Student: The target is the bacterial endoribonuclease YbeY: MADRRSSRLAHRIDVQVARPFRSALRAPWLRRIARQVLAAEGVGACELGVVISDEATVRELNSRYRGLDEPTDVLSFDLGEEGDTPFALPPGEAAPLGEVIISYPTALRQAEEQGHSVEAEVAHLLVHGILHLLGYDHLEAKDERAMRQREEEILGALDLE

The starting minibinder is: GLEDLYPDAWEAYQKAETLQAKVKVALALLFAVRGQLRKEGIEIWDPAEVRIRILNVFSESGSLEEFERRMRRLMREVRRKYR

Here is the predicted structure of the unmutated complex.
């Protein structure tokens, strides 16, 4: 539970769900999950984008802008702290963290393969993506263990309803 | 204002050495666009559309002058669409 000082800080979470998937995943639910993750990580005022998209769009973004022509379930594009942005941004109330983009069809297939709901899979991908925006990585074994442990802790505490 | 950012954004995009770095420049500009429109009382209900259009303006422009013209046109269209 966040203290009163933390609860006064605004998380601006802009959610877009691609039209075909809007009946399956609701924007308020996605916003609630993302807010829980940010709160668990002690993130103050920030701006975060969350996009639920089709497989072709995610593949194209992965190919066009990361140089990898392969399907992927989630993409994270971090902006870092204010001083790390590619050019100076005007001061604002919230630091821009970046954007997490999830392929819904990929998440659905993964959920079916693993025997759980698509909501659980999307929540997992969203936790994973946000931790990446916050600087976690898994390039080395010790960092991978720390990130996975944190993912599991957050997932276990999420209210998915 | 927002237009004061366009030369810096264009330069950062041109200097970016990887596709990932280029995408970060476009994303940073999207956040600035969102912030400016919010001050004007305008909410974007389809931010992916606007993000894609910003990416296209960067990739399709051949000069700062063209980038600035295309961004001004984009902003007029977004303001009209989203009120």
């Amino acid at each position: 539970m966040a203290d009163r000082r933390s609860s006064r800080l605004a998380h601006r979470i802009d959610v877009q769900v691609a039209r075909p998937f809007r009946s399956a995943l609701r924007a308020p639910w996605l916003r609630r999950i993302a807010r829980q993750v940010l709160a668990a990580e002690g993130v103050g005022a920030c701006e975060l984008g969350v996009v639920i998209s089709d497989e072709a769009t995610v593949r194209e973004l992965n190919s066009r802008y990361r140089g990898l022509d392969e399907p992927t379930d989630v993409l994270s594009f971090d902006l870092g702290e204010e001083g790390d942005t590619p050019f100076a941004l005007p001061p604002g109330e919230a630091a821009p963290l970046g954007e997490v983009i999830i392929s819904y069809p990929t998440a659905l297939r993964q959920a079916e393969e693993q025997g759980h709901s698509v909501e659980a899979e999307v929540a997992h991908l969203l936790v994973h993506g946000i931790l990446h925006l916050l600087g976690y990585d898994h390039l080395e074994a010790k960092d991978e263990r720390a990130m996975r442990q944190r993912e599991e802790e957050i997932l276990g505490a999420l209210d998915l309803e | 204002g927002l237009e004061d950012l366009y030369p810096d954004a264009w330069e950062a995009y041109q200097k970016a050495e990887t596709l990932q770095a280029k995408v970060k420049v476009a994303l940073a500009l999207l956040f600035a666009v969102r912030g400016q429109l919010r001050k004007e009382g305008i909410e974007i209900w389809d931010p992916a559309e606007v993000r894609i259009r910003i990416l296209n303006v960067f990739s399709e422009s051949g000069s700062l002058e063209e980038f600035e013209r295309r961004m001004r046109r984009l902003m007029r269209e977004v303001r009209r669409k989203y009120r």

What is the site like?

Tutor: Binder helices 1 and 2 gather around target loop residue F87. Helix 2 also crosses the target's Y65, F77 and L79 and pairs with its acidic D14, E47 and D78, while helix 3 reaches its Q16, R64 and E99. All structures and binding effects here are computed, not measured.

Student: Imagine a variant with V23H, K24Y and L29R. How does its affinity compare?

Tutor: Far lower, by prediction. Originally, binder V23 touches target Y65 and F77, K24 forms a salt bridge with target D78, and L29 meets target F87. The variant cannot be placed reliably, though losing a charge pair and making two greasy contacts polar could each hurt.

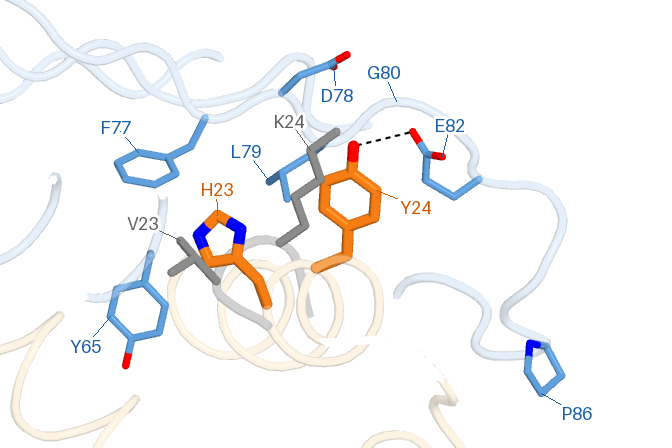
K24Y and V23H near target Y65, F77 and D78, with old side chains gray, new ones orange and target residues blue. Throughout, dashed lines are the polar contacts of just the one model drawn; the text follows the consensus of the predictions, so the two can differ.

Student: Do L19S, V23W and N56Y push affinity up or down?

Tutor: Neither, the prediction suggests. Tryptophan adds contact with target L61, while serine loses contact with target R64 and tyrosine gives up a hydrogen bond to it. Gains and losses may cancel, and the parent sequence stays.

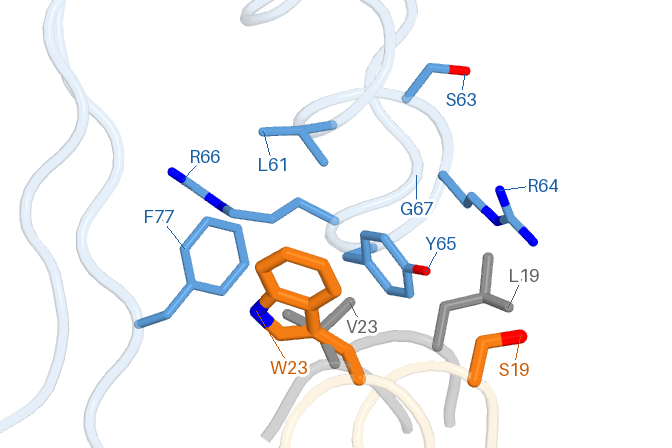
V23W and L19S near target L61, R64, Y65 and F77.

Student: Is binding preserved, improved or reduced following L29M?

Tutor: Predicted binding is preserved. Methionine rests against target F87 as leucine does, although binder A12 loses that contact. The swap is not adopted here.

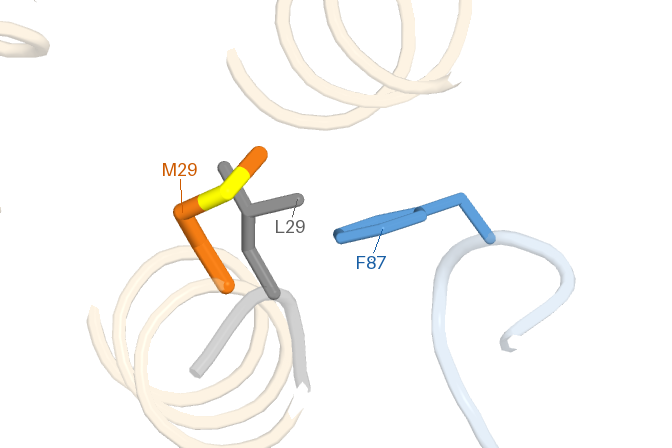
L29M beside target F87.

Student: Is the L5I, K24L, R38L variant an improvement?

Tutor: No, a predicted step backward. The new leucines forfeit salt bridges to target D78 and E47. Binder L5 sits against target F87 and P90, whereas isoleucine only grazes that loop. Any of these losses could matter.

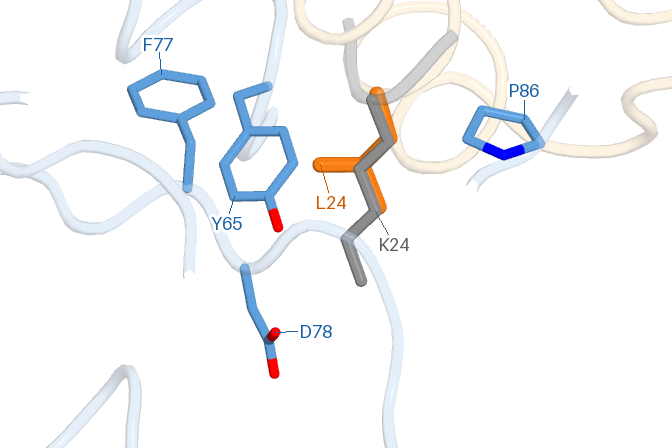
K24L near target F77 and D78.

Student: Should D8M with R38Y be considered a downgrade?

Tutor: Yes, a computed downgrade. Binder D8 only brushes target F87, while R38 pairs with target E47 despite the target's positive R12 nearby. Losing that pair may be the cost, but the variant's placement is too uncertain to tell.

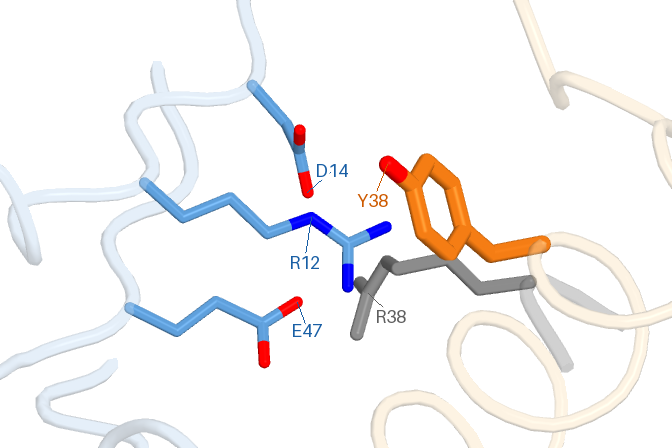
R38Y near target R12, D14 and E47.

Student: Does L29M with G35R give the target a stronger partner?

Tutor: Yes, a stronger one is predicted, and it becomes the parent sequence. Glycine makes no lasting contact, whereas arginine pairs with target E47 and hydrogen-bonds to the backbone of target P90 and A94. Since L29M alone changes little, arginine probably supplies the gain, its long side chain reaching both acid and loop.

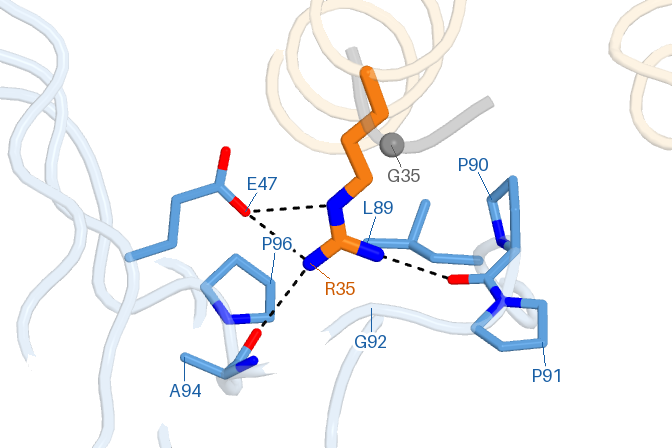
G35R near target E47, P90 and A94.

Student: Suppose that parent takes V23I and F31M. How does affinity compare?

Tutor: It is expected to be lower. Isoleucine adds contact with target F77, but methionine loses the ring's contacts with target L79 and G98, retaining only E47 and P96. A flexible chain may fill that space less well than a flat ring.

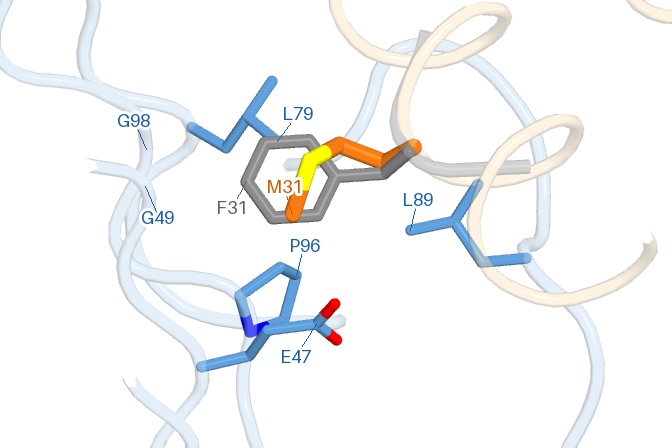
F31M near target E47, L79, P96 and G98.

Student: Which way does V23I alone move affinity?

Tutor: Neither way, as modelled, so the parent stays. Isoleucine leans on target Y65 just as valine does, which points to F31M as the previous variant's likely problem.

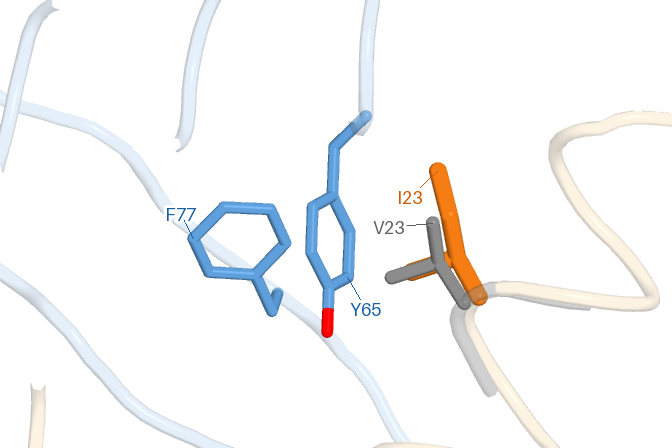
V23I beside target Y65 and F77.

Student: What happens to binding after L27K?

Tutor: It is predicted to fall sharply. Binder L27 lies against target F77 and L79. Lysine keeps those contacts and hydrogen-bonds to the backbone of target D78, but binder K24 loses its salt bridge there. Burying a charge among greasy side chains probably costs more than the new bond repays.

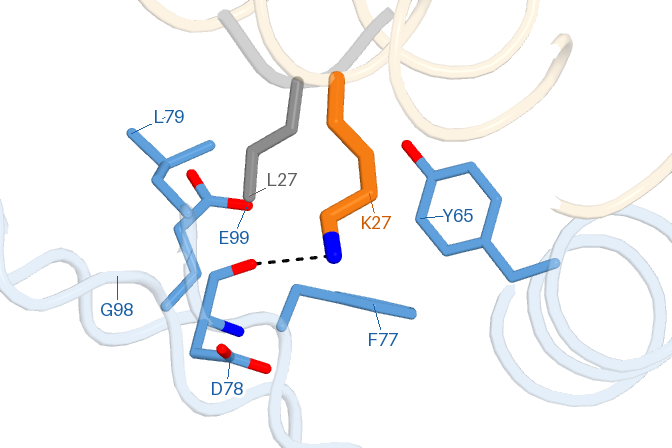
L27K near target F77, D78 and L79.

Student: Does A9V with F31Y improve on the parent sequence?

Tutor: No, it is a large computed step backward. Valine still touches target F87, though binder M29 no longer does. Tyrosine hydrogen-bonds to the backbone of target G98 but loses target L79, as methionine does. Its hydroxyl may fit poorly, but neither swap is isolated.

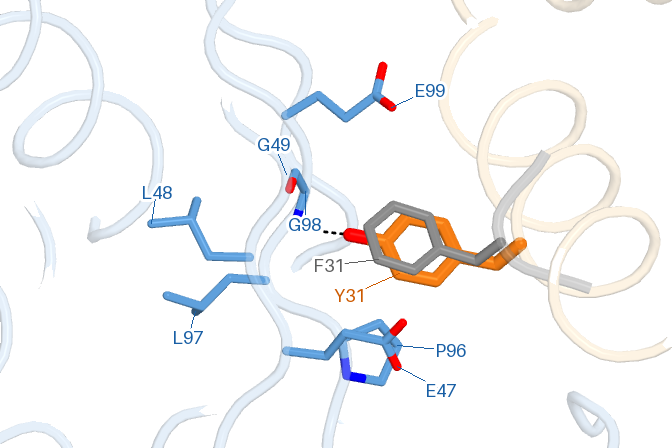
F31Y near target E47, P96 and G98.

Student: Is V23Y a downgrade?

Tutor: No, a predicted upgrade, and it is carried forward. In this parent, valine touches only target Y65, while tyrosine reaches target F77 too. Aromatic packing plausibly outweighs the contacts that binder R51 and I52 give up.

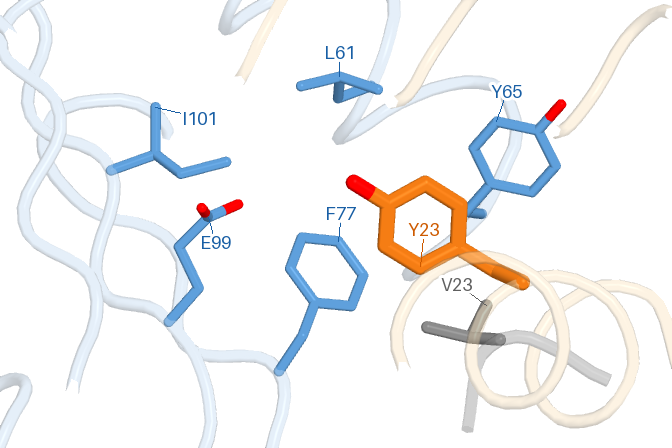
V23Y near target Y65 and F77.

Student: Picture the parent with A32E, R34E and R35I. Where does affinity land?

Tutor: Far lower, in the prediction. Binder R34 pairs with target D14 and E99, so glutamate there faces like charges. Isoleucine loses the bridge to target E47 and the loop hydrogen bonds, while binder E32 presses against target L89 and P90. Repulsion and lost pairing are likely causes.

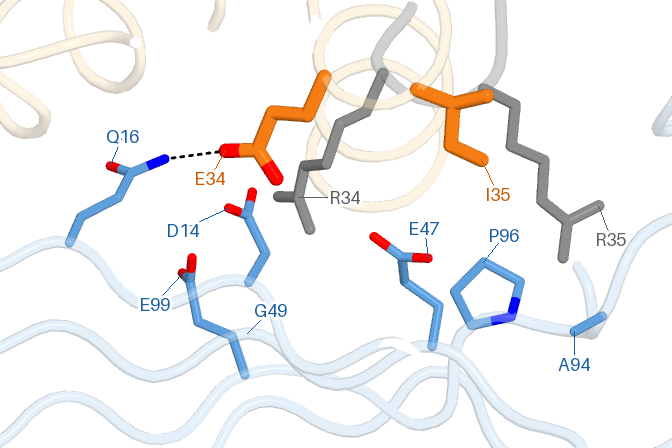
R34E and R35I near target D14, E47 and E99.

Student: Does A9L send affinity up or down?

Tutor: Neither direction, as computed. Leucine keeps alanine's contact with target F87. Binder D8 gains contact with that ring while L5 and V25 lose it, so the bulk seems merely to rearrange the packing. The parent stays.

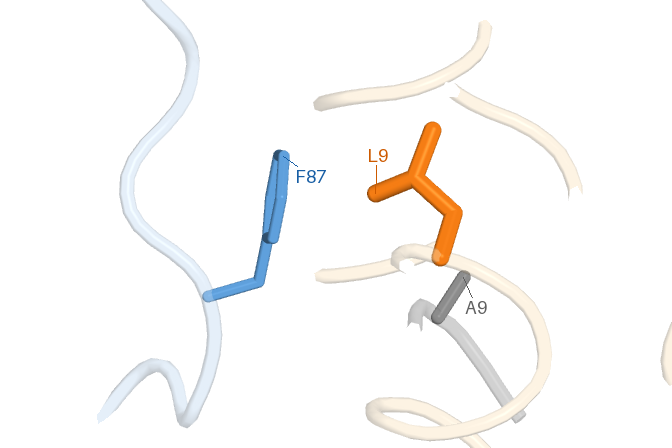
A9L beside target F87.

Student: How does binding fare following Y23V, I44D and R51F?

Tutor: Predicted binding improves greatly, making this the parent sequence. Binder I44 only skims target Q16, whereas aspartate pairs with target R19 and R22. R51F trades a bridge to target E99 for hydrophobic contact with target L61 and F77. Valine keeps contact with target Y65 and F77. Since Y23V undoes an earlier gain, the other swaps likely drive this one, though their shares are unknown.

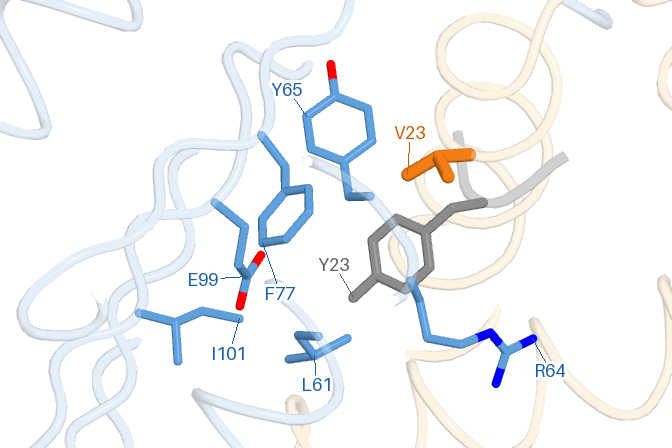
Y23V near target L61, Y65 and F77.

Student: Do L19P, R35G and W45F make a stronger partner?

Tutor: No, an equivalent one by prediction, so they are not kept. Proline loosens contact with target Y65, glycine drops the links to target E47, P90 and A94, and binder position 45 loses its backbone hydrogen bond to target Q16. Binder Q20 gains a hydrogen bond to target Y65, but K24 loses its salt bridge. The contacts do not explain why so little changes.

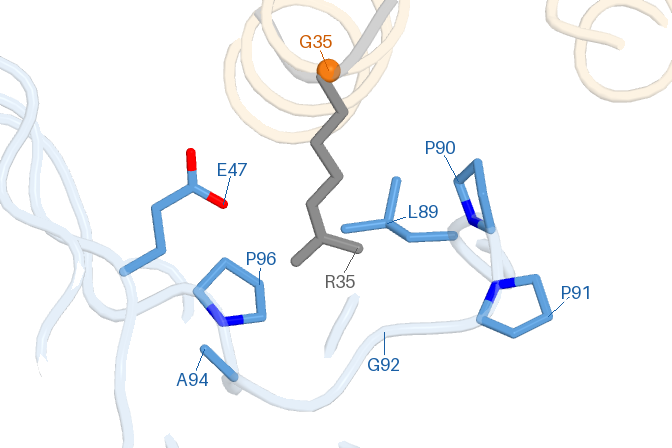
R35G near target E47, P90 and A94.

Student: Which design comes out best overall?

Tutor: The one carrying L29M, G35R, I44D and R51F, predicted to bind far better than the start: GLEDLYPDAWEAYQKAETLQAKVKVALAMLFAVRRQLRKEGIEDWDPAEVFIRILNVFSESGSLEEFERRMRRLMREVRRKYR

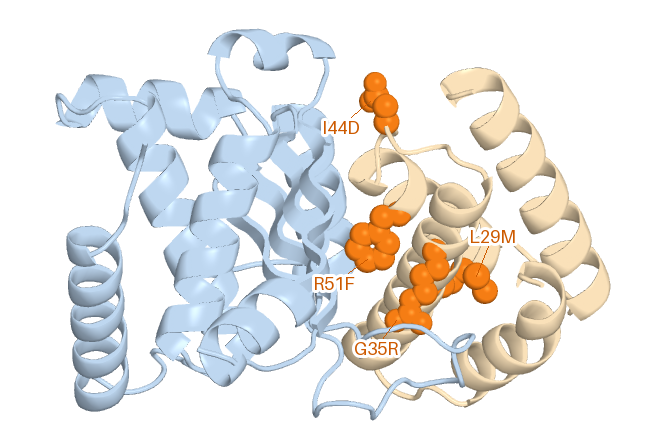
The final complex, with the target pale blue, the binder pale orange and side chains differing from the start as orange spheres.

Student: What does this target want from a binder?

Tutor: The predictions favor a hydrophobic center edged by complementary charges. Binder L27 and F31 cover target L79, F51 meets target L61 and F77, and nonpolar residues at 5, 9, 12, 25, 28 and 29 surround target F87. Binder position 23 accepts valine, isoleucine or tyrosine against target Y65, with tyrosine ahead as a single swap.

Around that center, they favor positive binder residues at 24, 34 and 38, facing target D78, D14, E99 and E47, and aspartate at 44, facing target R19 and R22, though this evidence comes from combined swaps. Binder R35 appears helpful but not always necessary. They disfavor lysine at 27, replacing the phenylalanine at 31, and putting acidic side chains opposite the target's own acids.